# Reading a nanobody interface on a DUF2007 protein

The target is a DUF2007 domain-containing protein from Actinokineospora, or possibly one domain of it: MTARVVLAEFGQADMHAVARLLRDSGIEVVFAGHGSPDQVVTIAIQEDADAIAVDEHVGMVTARLKEQNAADIEVYDYIDVLTWAAKAKVVTDLTVIVTLW

The starting binder is a 116-residue nanobody: QVQLQESGGGLVQPGGSLRLSCAASGDVDSILVMGWYRQSPGKQRELVATIVDNGETLHVYSVKGRFTISRENAKNAWYLQMNSLKPEDTGVYYCHASLDNGVSSWGQGTQVTVSS

Numbering runs sequentially along each chain, without an antibody scheme. The site is mostly helical, spanning target residues from Glu9 to Asp24 and from Tyr78 to Lys89.

The binder's CDR1 loop sets Leu32 against target Ala86 and Lys87, and Val33 against Thr83. From CDR2, Glu56 pairs with target Arg20, while Leu58 covers Ala13, Ala17 and Tyr78. Framework residues Tyr61 and Lys64 engage target Asp14, and Asp100 in CDR3 reaches target Lys87.

However plausible they look, all structures and binding effects here are computed, not measured. Each trial edits the working design, the best one so far.

## Trial 1

Hypothetically, would D53E, N54Q, E56G and T57H make binding worse or better? Far worse, by prediction. The variant has no reliable placement on the target. Glycine cannot keep Glu56's salt bridge to target Arg20 or its packing against Leu21, which may contribute. The starting design stays.

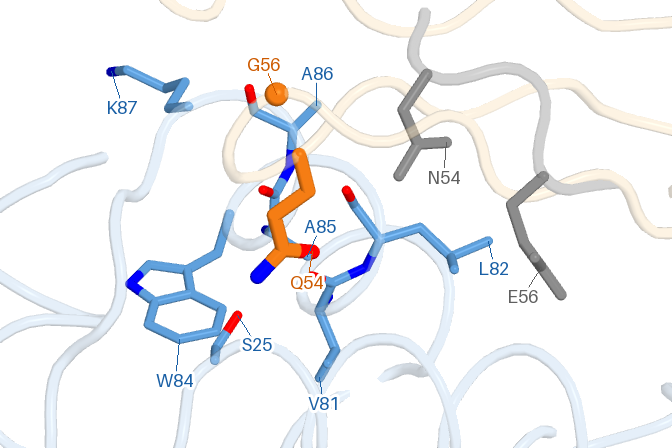
N54Q and E56G overlaid on the earlier pose near target Leu82 and Ala86, with old side chains gray, new ones orange and target residues blue. These views use one predicted model apiece and draw its polar contacts as dashes; the text goes by what most predictions agree on, which may be fewer bonds.

## Trial 2

Can you say whether L32N, V52I, N54E and S98T raise binding? They don't; predicted binding falls sharply, and no dependable pose emerges. Binder Leu32 had rested against target Ala86 and Lys87, where polar asparagine may be a poor substitute, though any of the edits could be responsible.

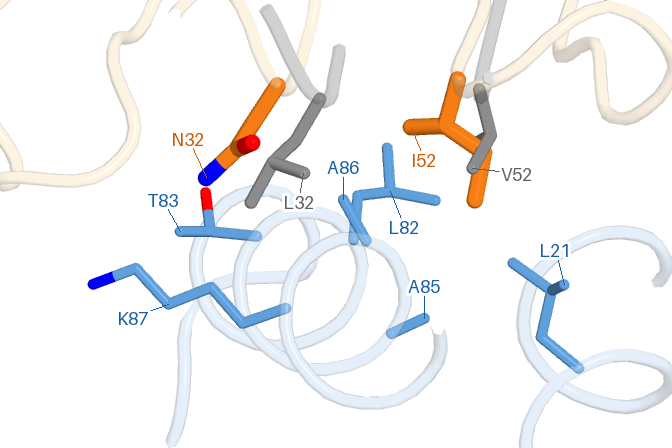
V52I and L32N with target Leu82, Ala86 and Lys87.

## Trial 3

In your view, is the V52T, D53I, E56Y and N101Y variant a gain or a loss? Seemingly a gain in predicted binding, and it becomes the working design.

Binder Tyr56 gives up the salt bridge but lies against target Arg20, Leu21 and Asp24, hydrogen-bonding to Asp24. A ring with a polar tip plausibly suits this partly greasy, partly charged patch, although the edit is not isolated. Binder Thr52 keeps target Leu82 but loses Ala86, Ile53 only grazes Ala86, and Tyr101 makes no lasting contact. Elsewhere, binder Leu32, Asn54 and Asp100 gain packing with target Thr83, Lys89 and Lys87, respectively, while Ser62 loses its hydrogen bond to target Gln12.

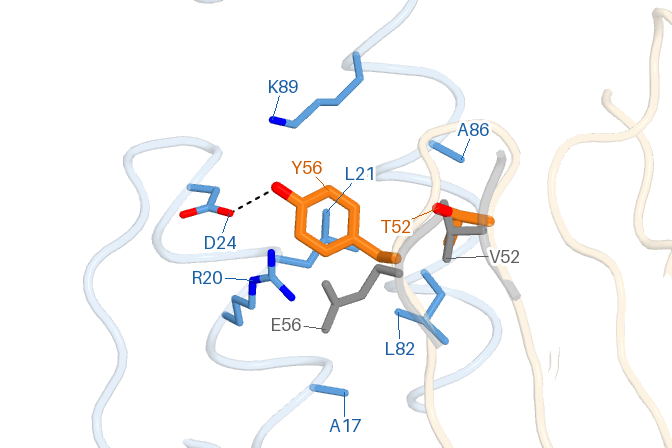
E56Y and V52T with target Arg20, Leu21, Asp24 and Leu82.

## Trial 4

If the T50V, Y56F, T57I and D100A variant were made, would it lose grip? Yes, its grip is expected to loosen. Lacking the hydroxyl, binder Phe56 loses the bond to target Asp24 and sits against Ala17, Leu21 and Leu82. Binder Ala100 forfeits a salt bridge to target Lys87. Either polar loss could matter.

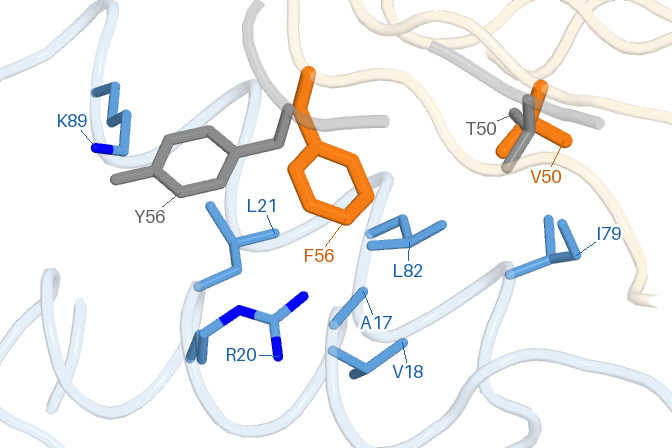
Y56F and T50V with target Ala17, Leu21, Ile79 and Leu82.

## Trial 5

Would V33T with L58W be a step backward? Yes, modelled binding worsens greatly, leaving the pose uncertain. Binder Leu58 had nestled among target Ala13, Asp14, Ala17 and Tyr78, where tryptophan may be too bulky. Binder Thr33 also adds polarity where valine met target Leu82.

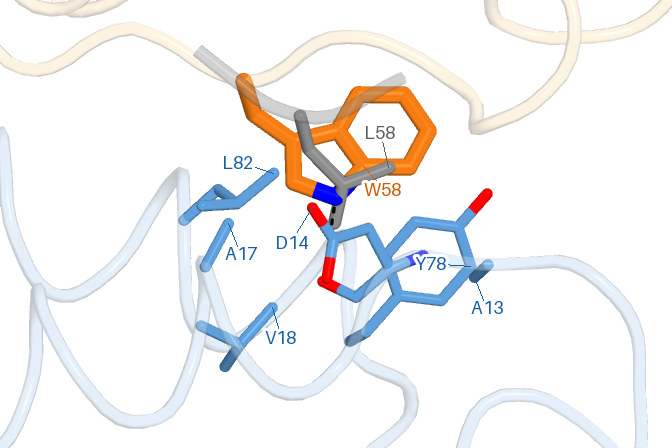
L58W with target Ala13, Asp14, Ala17 and Tyr78.

## Trial 6

Which label fits L32Y, T52M, L58I and H59Y: beneficial, detrimental or neutral? Detrimental, and heavily so in the prediction. Binder Ile58 trades target Ala13, Asp14 and Tyr78 for Val18 and Leu82, suggesting that shape matters here as well as greasiness. Binder Tyr32 loses target Thr83, and Tyr56 loses its packing against Asp24. New contacts, including binder Met52 with target Leu21, apparently cannot compensate.

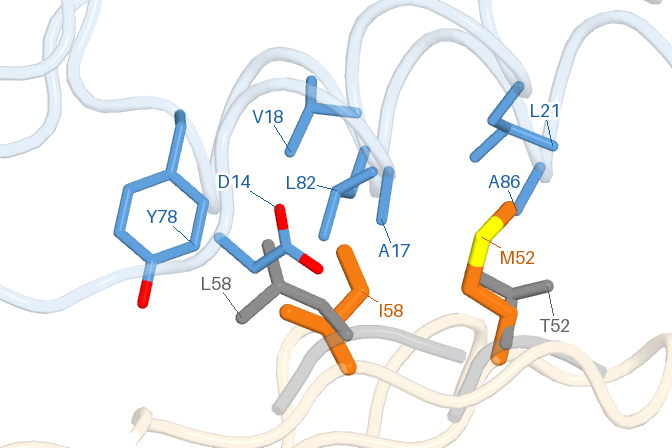
L58I and T52M with target Ala17, Val18, Leu21 and Leu82.

## Trial 7

Would V33N, Y56D, L58K and S98D make this binder worse or better? Much worse, as computed, with no trustworthy pose. Binder Asp56 might repel target Asp24, and Lys58 would bring a charge into leucine's largely nonpolar niche.

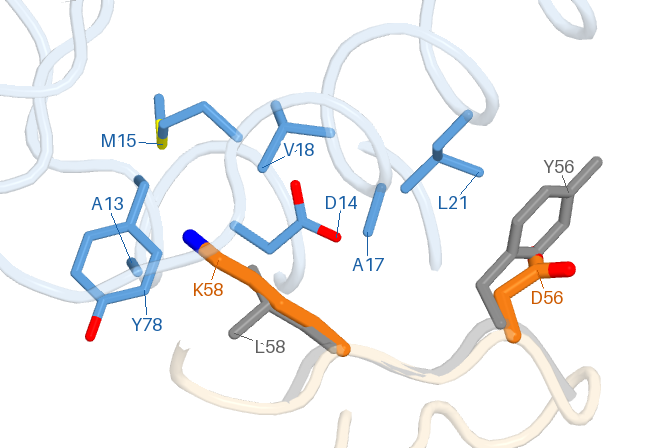
L58K and Y56D overlaid on the earlier pose, with target Ala17, Leu21 and Tyr78.

## Trial 8

Do V33F and N54M raise binding? They don't; they are predicted to lower it. Binder Phe33 reaches target Ile79 and keeps Leu82 but loses Thr83, while Met54 only skims target Lys89. Binder Leu32, Thr52 and Asp100 also lose packing, so the ring may be nudging its neighbors away.

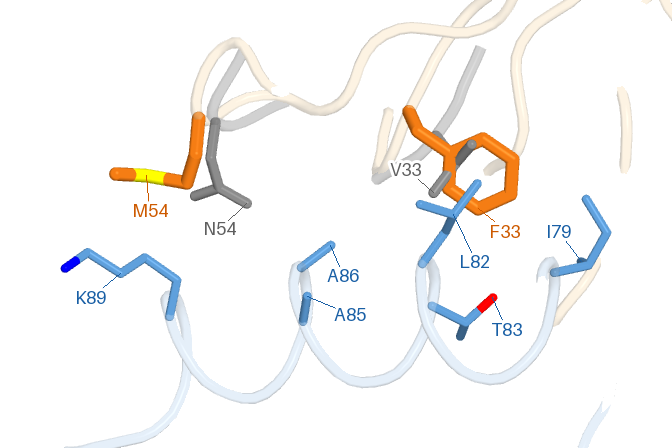
V33F and N54M with target Ile79, Leu82, Thr83 and Lys89.

## Trial 9

Would you call Y56H, T57N, L58F and S98D a gain or a loss? Seemingly a large loss in modelled binding. Without a credible pose, only the old contacts offer clues: binder His56 may fall short of target Asp24, and Phe58 may crowd the space beside target Tyr78.

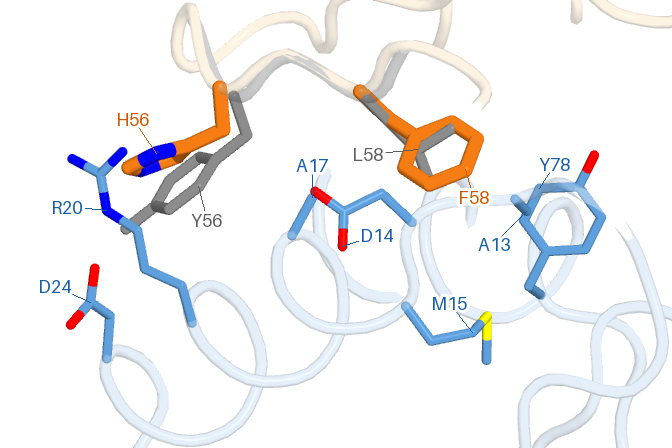
L58F and Y56H overlaid on the earlier pose, with target Ala17, Asp24 and Tyr78.

## Trial 10

Would a variant with L32W, T52K, L58H and S98Y lose grip? Yes, its predicted grip loosens drastically, and its placement is unresolved. The edits put bulk near target Thr83, charge beside Leu82 and a polar ring by Tyr78, any of which might spoil the fit.

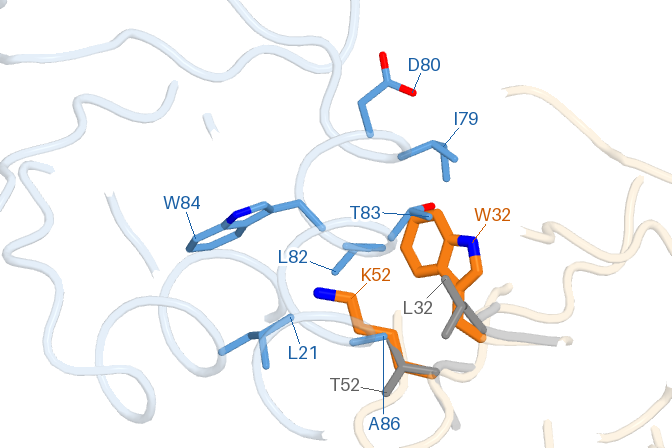
L32W and T52K overlaid on the earlier pose, with target Leu82, Thr83 and Ala86.

## Trial 11

Would V28I, I53D, L99W and Y101V be a step backward? Yes, computed binding worsens. Yet binder Asp53 gains a salt bridge to target Lys89, and binder Val101 meets the target's Asp80, Thr83 and Trp101. Binder Ile28 and Trp99 make no stable contact, while Leu32 and Asn54 lose target Thr83 and Lys89, respectively. These mixed changes do not clearly explain the result.

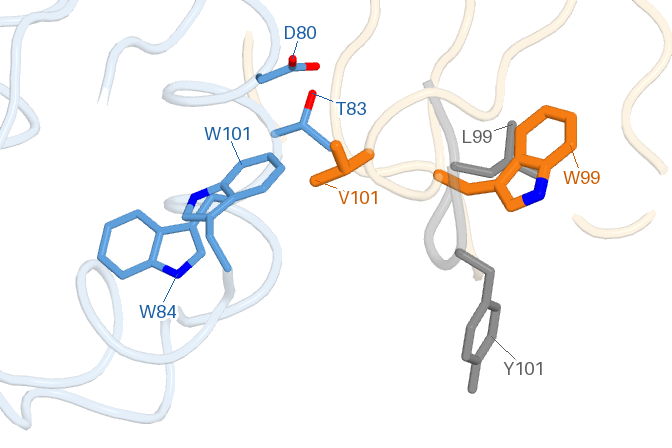
Y101V and L99W, with the old binder overlaid on the new pose, near target Asp80, Thr83 and Trp101.

## Trial 12

Are T52Y, Y56F, T57R and S98I together beneficial, detrimental or neutral? Strongly detrimental, by prediction, with no settled pose. Binder Phe56 again lacks the hydroxyl that bonded to target Asp24, and Tyr52 may be too large beside target Leu82.

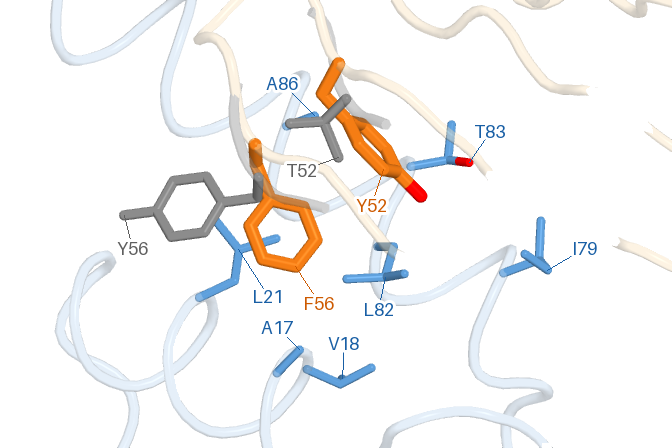
Y56F and T52Y with target Leu21, Leu82 and Ala86.

## Trial 13

Hypothetically, would T52M and S98R make binding worse or better? Worse, in the model. Binder Met52 spreads over target Leu21, Leu82, Ala85 and Ala86, and Arg98 forms a salt bridge with target Asp80. The only contact lost is binder Asn54 against target Lys89, so the contacts leave this decline largely unexplained.

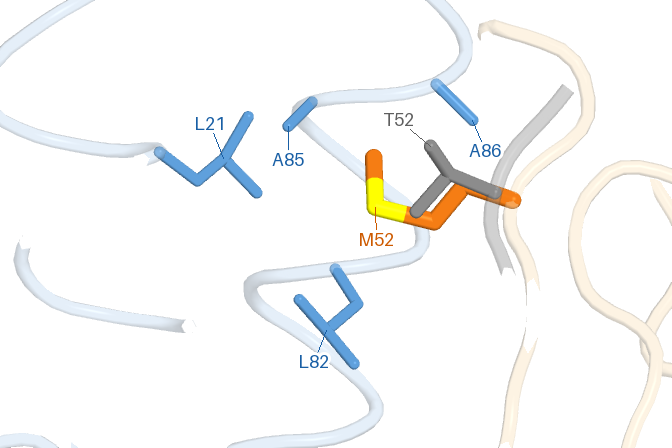
T52M with target Leu21, Leu82, Ala85 and Ala86.

## Trial 14

Can you say whether L32H and I53T raise binding? They don't; predicted binding drops. Binder His32 keeps target Thr83 and Lys87 but loses Ala86, whose methyl group may prefer leucine. Binder position 53 remains marginal, Asp100 loses packing against target Lys87, and Ser98 gains a hydrogen bond to target Thr83.

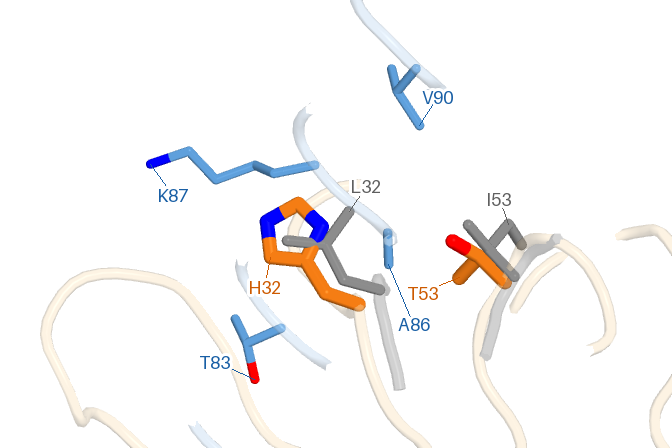
L32H and I53T with target Thr83, Ala86 and Lys87.

## Trial 15

Is the T50Y, N54W, Y56W and H59Q variant a gain or a loss, in your view? Seemingly a steep loss, as computed. Binder Tyr50 and Trp54 add contacts along the target's Ile79 to Lys89 stretch. However, binder Trp56 loses target Arg20 and Asp24, Leu58 loses Ala13 and Ala17, and Thr52 loses Leu82. The large rings may displace more valuable contacts than they supply.

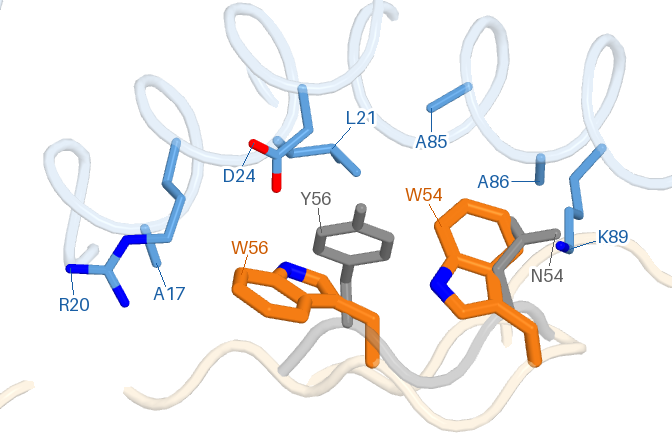
Y56W and N54W with target Leu21, Asp24, Ala86 and Lys89.

## Trial 16

If L32W, Y56L, L58E and D100Y were made, would the binder lose grip? Yes, its grip is expected to loosen severely, and no convincing pose is found. Binder Leu56 cannot hydrogen-bond through its side chain to target Asp24, Tyr100 cannot form the salt bridge to target Lys87, and Glu58 may repel target Asp14.

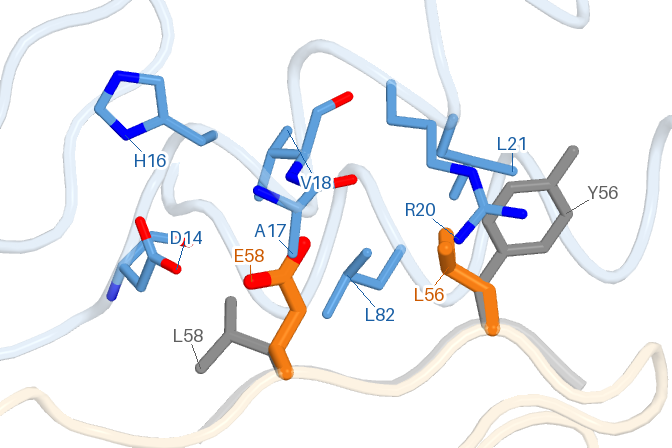
L58E and Y56L overlaid on the earlier pose, with target Asp14, Ala17 and Leu21.

## Trial 17

Would V33H with L99W be a step backward? No, a predicted step forward, and both edits enter the working design.

Binder His33 keeps valine's contacts with target Leu82 and Thr83 and adds a hydrogen bond to Thr83. Binder Tyr61 gains a hydrogen bond to target His16, and Tyr101 settles against target Asp80 and Thr83, although Leu32 and Asp100 shed some packing. Histidine seems the likelier contributor because Trp99 has no persistent target contact, but an indirect effect remains possible.

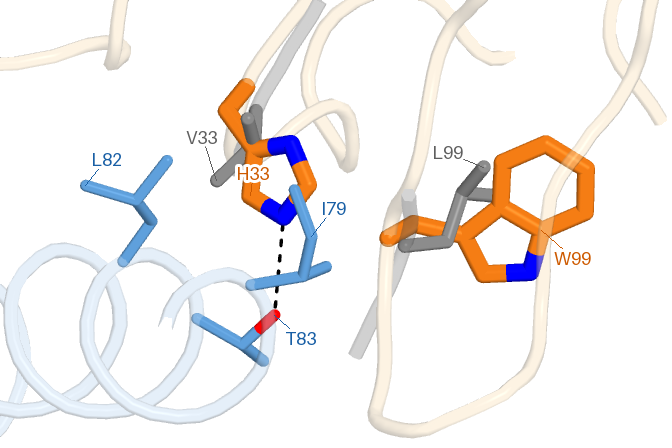
V33H and L99W with target Ile79, Leu82 and Thr83.

## What this target wants

The best design carries V33H, V52T, D53I, E56Y, L99W and N101Y. It has a confidently modelled interface and is predicted to bind far better than the start.

Its sequence is: QVQLQESGGGLVQPGGSLRLSCAASGDVDSILHMGWYRQSPGKQRELVATITINGYTLHVYSVKGRFTISRENAKNAWYLQMNSLKPEDTGVYYCHASWDYGVSSWGQGTQVTVSS

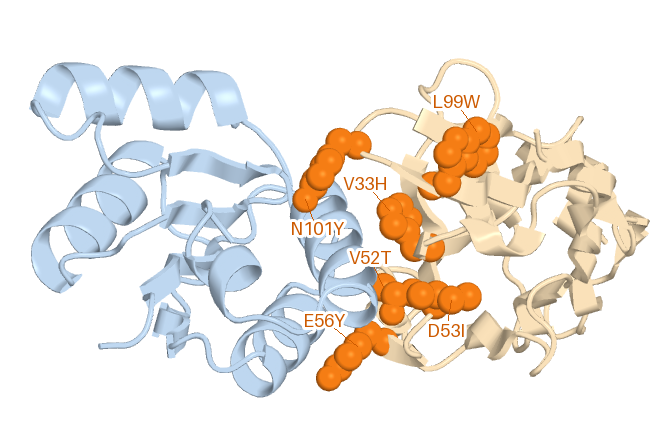
The final complex, with the target pale blue, the binder pale orange and side chains that differ from the start as orange spheres.

The predictions favor tyrosine at binder position 56, its ring against target Arg20 and Leu21 and its hydroxyl available to Asp24. At 58 they favor leucine, beside target Ala13, Ala17 and Tyr78. Every variant replacing it fares far worse, though always alongside other edits.

Along the target's Leu82 to Lys89 stretch, they favor nonpolar Leu32, hydrogen-bonding His33, compact Thr52 and Asn54, acidic Asp100 and aromatic Tyr101 on the binder. Framework residues Leu47, Val60, Tyr61 and Lys64 also carry the modelled interface, with Tyr61 bonding to target Glu9, Gln12, Asp14 and His16, but no trial tests them.

The predictions argue against dropping the hydroxyl at binder position 56, enlarging 52 or 98, or replacing either Leu32 or Leu58. Because the edits come in groups, these preferences are inferences. They favor keeping well-matched contacts over adding bulk or salt bridges for their own sake.